Designing a minibinder against a TusA-related sulfurtransferase

The site on this TusA-related sulfurtransferase from Halobacteroidaceae posed a problem of mixed chemistry. A strand and a neighboring helix presented hydrophobic side chains among lysines and acidic residues, so a binder had to cover nonpolar surface without leaving charges cut off from water or a partner.

Target sequence: MGYISLDFRPEITKAELAKLRKVASDMEAGQHLSITLERQDAHQADEILNILRENNYNCQTKGGHADDDFFIKAKKEDN

Starting minibinder, 76 residues: SRFRAYLQEDRAALRRGEFPEYIAETPDGNLVSIKRLEDGRYRATIIDNEGRERTAILSRERALRFIEEVERLRAQ

The predicted pose of the binder on its target:
């Protein structure tokens, strides 16, 4: 049982993406991951979502305010 | 930018070295990811703040001692 919370604000670095790839690969099925981003980093959200989907996560995005942060909520699924 | 990895775990299972995985961030920002292999050994991976990866295969005892050291550092 567990979850991981990642905060990539104010910007995402290559080192943080490398760490995310490892976390996404190593987490067990059924575990949850939450990621917080600045709204202006929405183009990098696509890369994060691709990493997660490659590792069999089911992802939801949340963000509905023009000046608010952007959230990705993900659960690792079984194949 | 800040990376804050935190996985809540059953501490009793951690002391037994029977966790299938351990994922944590050191105070210096290094990601530590340790995963149990099918043969009962553990693959330990460290990723530093430059994104450089180092990997080693550890016995259960060495993996447990390494986890204990990481937890000691995080508790400071």

All structures and binding effects described here were computed, and none was measured. Each variant was made from, and compared with, the best design so far, called the template.

1. F3I+S33G changed a loop phenylalanine that lay against target L6, F8, E16 and K19, and a strand serine that touched target K22 and hydrogen-bonded to D26. The predicted effect was strongly negative. No reliable complex was modelled, so neither mutation could be singled out, although isoleucine may have fitted poorly and glycine tends to weaken strands.

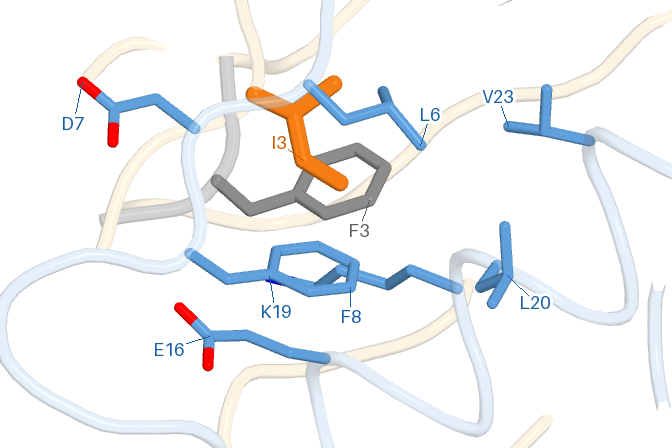
F3I, with the old side chain in gray, the new one in orange and target residues including L6, F8 and K19 in blue. Dashes in these pictures mark polar contacts in a single prediction; the text goes by what most predictions agree on, which may be fewer bonds.

2. L7V+E21S shortened two strand residues: L7 contacted target G2, Y3 and I4, while E21 hydrogen-bonded to target Q31 and the backbone of E28, close to that residue's negative charge. The pair was predicted to stabilize the complex and entered the template. V7 only grazed target Y3 and I4, S21 hydrogen-bonded to target E28, and binder I23 reached target M27. Relief of charge repulsion plausibly outweighed the loss of polar contacts elsewhere, including the salt bridge from binder R2 to target D7.

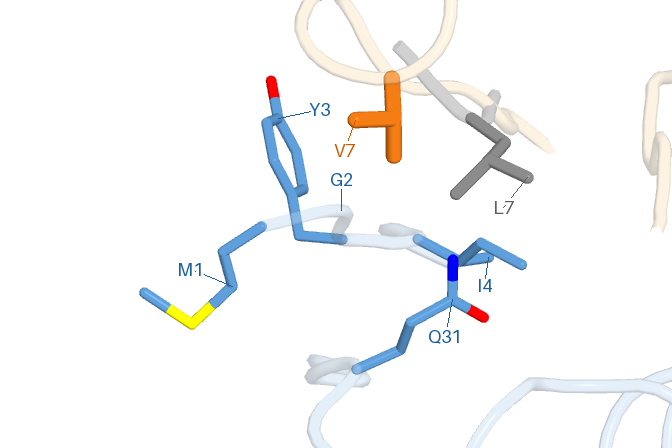
L7V beside target G2, Y3 and I4.

3. F3M replaced the ring that now rested on target L6, F8 and K19. The predicted effect was neutral, and the template kept F3. Methionine held target L6 and K19 but not F8, suggesting that a flexible hydrophobic chain could do similar work.

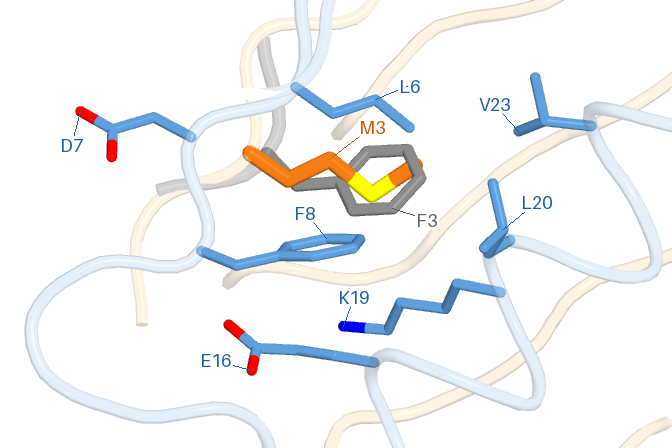
F3M among target L6, F8 and K19.

4. R43N removed a strand arginine that formed a salt bridge with target D26 but also sat near the positive target K22. By the model, the variant was about as likely to bind, and it was not adopted. N43 made only faint contact with target K22, so the lost attraction and lost repulsion may have cancelled.

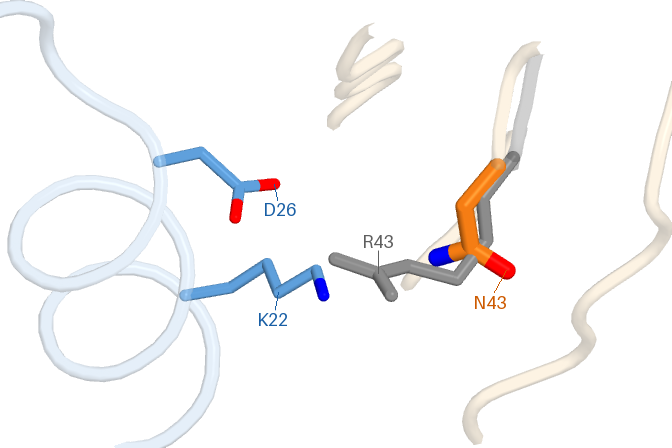
R43N with target K22 and D26.

5. R2W+P20K altered two loops, where R2 merely brushed target D7 and E16, and P20 leaned on target E28. The predicted effect was positive, and both mutations were carried forward. W2 settled against target L6, F8 and K19 and made a backbone hydrogen bond with D7, while K20 stayed on target E28. Burial of the large indole ring was the likeliest explanation, though neither mutation was tested alone.

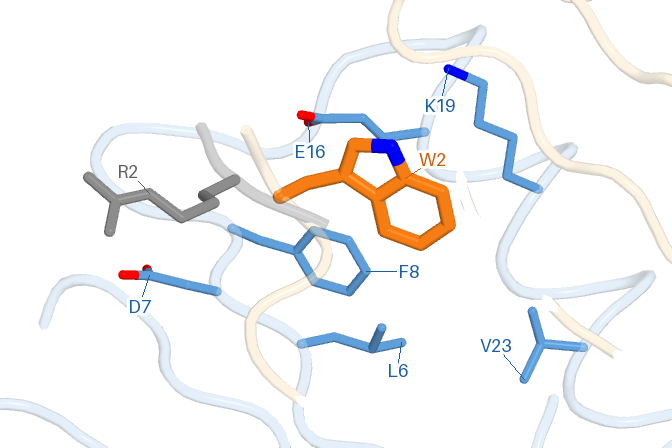
R2W with target L6, D7, F8 and K19.

6. D48P changed a strand aspartate that scarcely reached target A15 and K19. It was predicted to destabilize the complex and was dropped. Proline made the same marginal contacts, and gains elsewhere, including a salt bridge from binder E25 to target K19, did not explain the result. Lacking a backbone NH, proline may have disturbed the binder's own sheet.

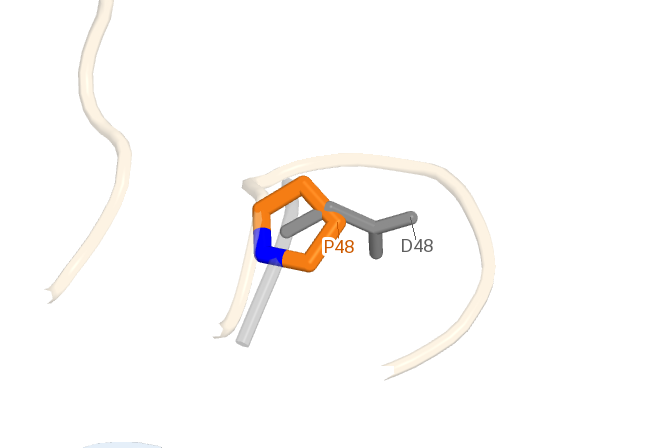
D48P, with no target residue near enough to be drawn.

7. S21Y+L31E replaced a serine touching target E28 and a strand leucine lying across K19, K22 and V23 of the target helix. The model made this variant far less likely to bind, and the template stood. The binder shifted: Y21 met target I4, D26 and M27, binder I23 lost the latter two, and E31 hardly touched target K19. A charge in place of leucine probably spoiled the helix contact, and tyrosine may have displaced binder I23.

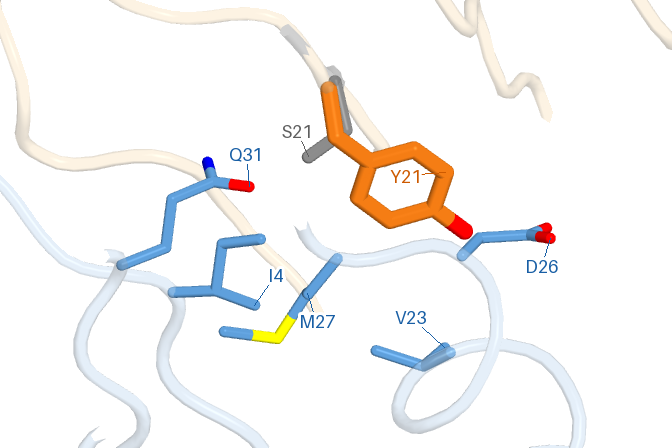
S21Y near target I4, D26 and M27, with the old binder laid onto the new pose.

8. R4K+L31D changed the same leucine together with R4, which paired with the backbone of target S5 and formed a salt bridge with D7, near the like-charged target R9. The mutations were predicted to destabilize the complex greatly and were discarded. The binder could not be placed with confidence. Both acidic replacements of L31 had fared badly despite nearby target lysines, suggesting a need for nonpolar surface, although each came with a second mutation.

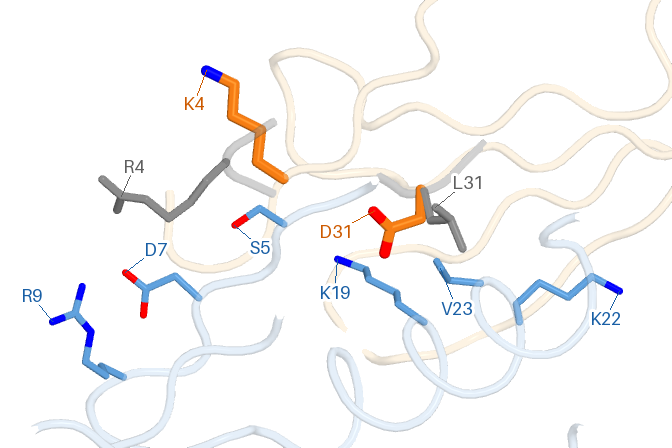
R4K+L31D laid onto the earlier design's pose, with target S5, D7, K19, K22 and V23.

9. F3M was tried again, now with W2 present and F3 contacting target I4 and L6. This time the variant was more likely to bind, by the model, and became the template. M3 kept both contacts, while binder W2, E9 and I23 gained target L20, M1 and V23, respectively. The flexible methionine perhaps let the tryptophan seat more deeply, which would explain why the same mutation had been neutral in the earlier template.

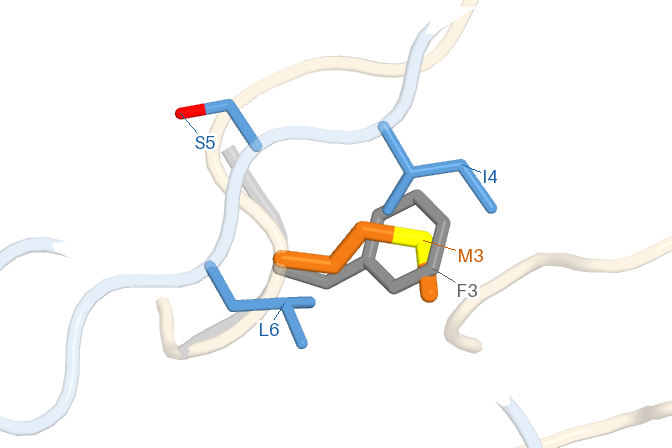
F3M beside target I4, S5 and L6.

10. E9R+K35F changed a loop glutamate on target M1 and G2, and a strand lysine that touched target D26, hydrogen-bonded to its backbone and formed a salt bridge with E28. Predicted stability was essentially unchanged, so neither mutation was kept. F35 still touched target D26, and R9 took over the salt bridge to target E28, a trade that may have balanced out.

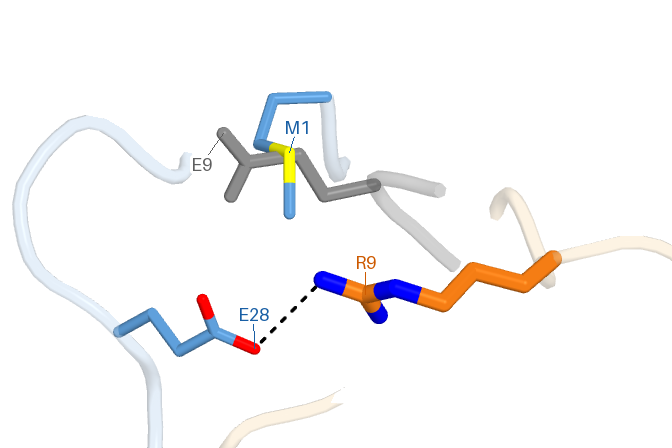
E9R with target M1 and E28, the old binder laid onto the new pose.

11. V7L+S21L enlarged a valine that contacted target Y3 and paired with its backbone, and the serine next to target E28. The predicted effect was neither positive nor negative, leaving the template in place. L7 touched target G2 and Y3, and L21 touched target D26. These contacts may have been offset as binder I23 lost target D26 and M27, and binder K35 lost its salt bridge.

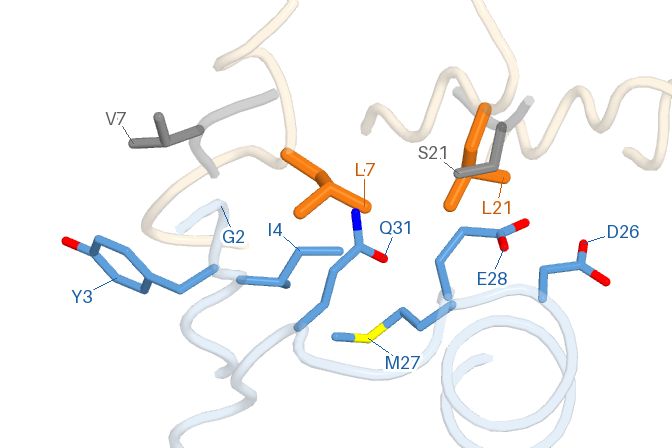
V7L+S21L with target G2, Y3, D26 and E28.

12. M3Y+I23K replaced the methionine on target I4 and L6, and a strand isoleucine nestled among target I4, V23, D26 and M27. A large destabilization was predicted, and the variant was set aside. No dependable pose emerged. Burying a lysine among mostly nonpolar residues was a plausible cause, but the tyrosine could have contributed.

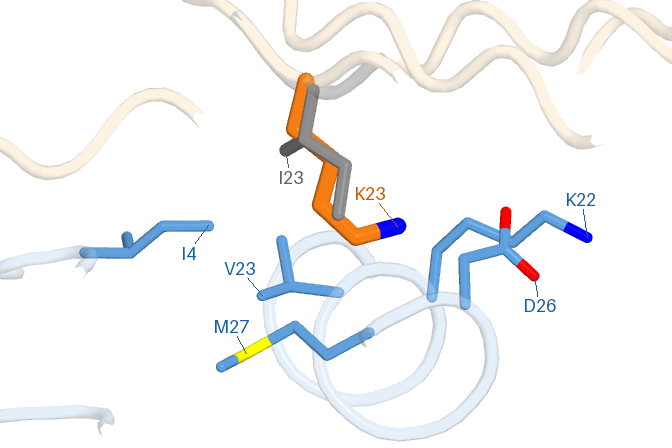
I23K laid onto the earlier design's pose, among target I4, V23, D26 and M27.

13. M3Y+K35I exchanged that methionine along with the lysine that engaged target D26 and E28. By the model, this variant was less likely to bind, and it was not retained. Y3 moved to target D7, binder W2 and R4 lost their backbone bonds to target D7 and S5, and I35 touched target D26 without lysine's polar bonds. Since K35 had been replaced without net cost in variant 10, disruption of strand pairing by tyrosine seemed the likelier cause.

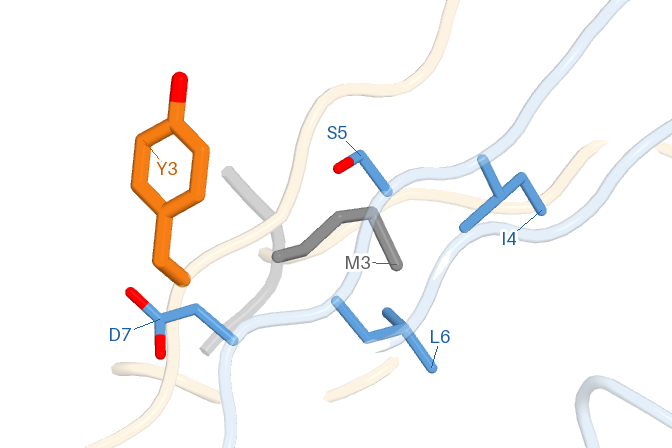
M3Y alongside target I4, S5, L6 and D7.

14. V7S+K20Q altered the valine paired with target Y3 and the loop lysine resting on target E28. The predicted effect was negative and large, so the template remained. Q20 still touched target E28, but S7 had no lasting contact, and binder W2 lost target F8, E16 and its backbone bond to D7. Serine favors strands less than valine does and may have loosened this whole segment.

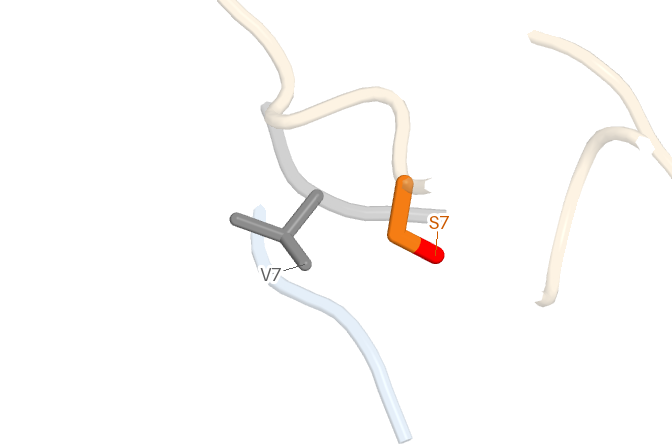
V7S, with the old binder laid onto the new pose and no target residue near enough to be drawn.

15. E9D+I47A trimmed the glutamate on target M1 and G2, and a strand isoleucine covering target A18, K19 and K22. Binding became far less likely in the model, and both mutations were rejected. D9 only skimmed target M1, and A47 retained only target K19. Lost hydrophobic cover on the helix was a reasonable explanation, though the two effects were not separated.

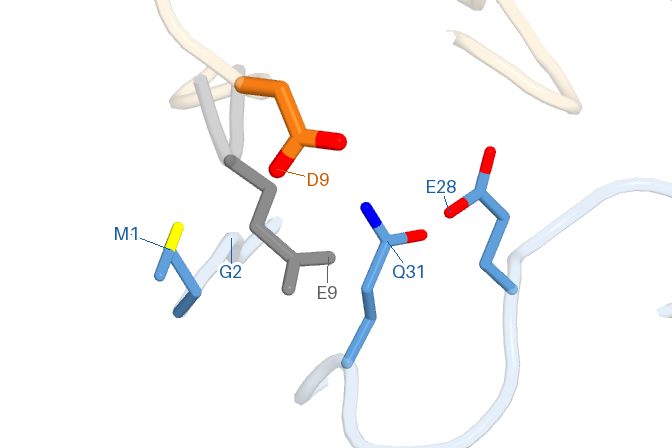
E9D with target M1, G2, E28 and Q31.

16. W2Y replaced the tryptophan that spanned target L6, F8, E16, K19 and L20 and bonded to the backbone of D7. The mutation was predicted to destabilize the complex, and W2 stayed. Y2 instead made hydrogen bonds through its backbone to target R9 and E16, while binder R4 lost its pairing with target S5. The smaller, more polar ring apparently could not fill the same hydrophobic patch.

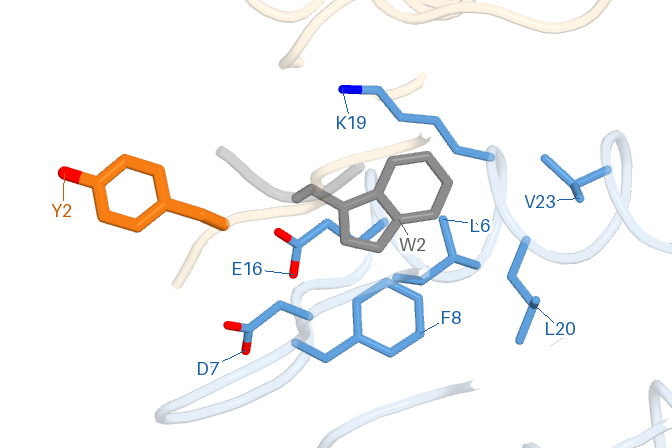
W2Y among target L6, F8, E16, K19 and L20.

17. E50D shortened a loop glutamate in glancing contact with target A15. No appreciable effect was predicted, and the template was unchanged. D50 made the same slight contact, probably too peripheral for side-chain length to matter.

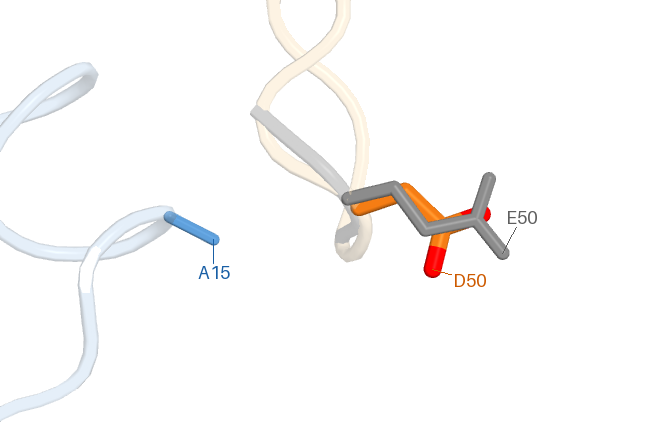
E50D near target A15.

The best design was variant 9, carrying R2W+F3M+L7V+P20K+E21S. By the model, it was far more likely to bind than the starting design, and its interface was predicted with confidence.

Final sequence: SWMRAYVQEDRAALRRGEFKSYIAETPDGNLVSIKRLEDGRYRATIIDNEGRERTAILSRERALRFIEEVERLRAQ

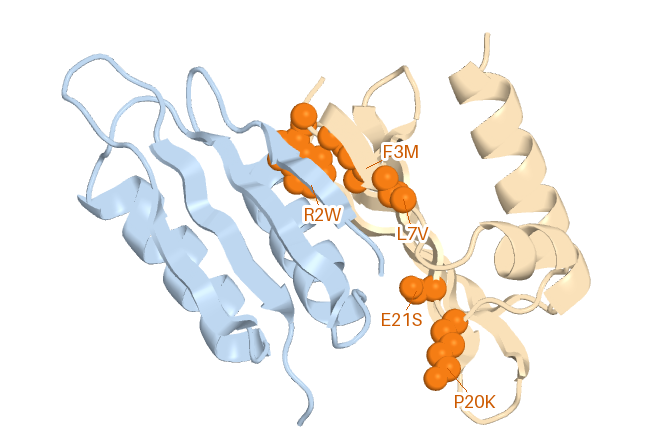
The final complex, with the target in pale blue, the binder in pale orange and side chains that differ from the start as orange spheres.

For this target, the predictions favored a binder that paired its backbone with target Y3, S5 and D7 and laid hydrophobic side chains on the strand and helix. Single mutations supported tryptophan over tyrosine at binder position 2 and, beside that tryptophan, methionine over phenylalanine at position 3. Paired mutations suggested a nonpolar residue such as valine or leucine at position 7, and bulky aliphatic residues at 23, 31 and 47. Near target D26 and E28, the favored binder had an uncharged residue at 21 and lysines at 20 and 35, although replacements at 35, 43 and 50 appeared in neutral variants.

The predictions argued against proline at binder position 48. With less certainty, because these mutations came in pairs, they also disfavored lysine at 23, acids at 31, isoleucine or tyrosine at 3, serine at 7, glycine at 33 and alanine at 47.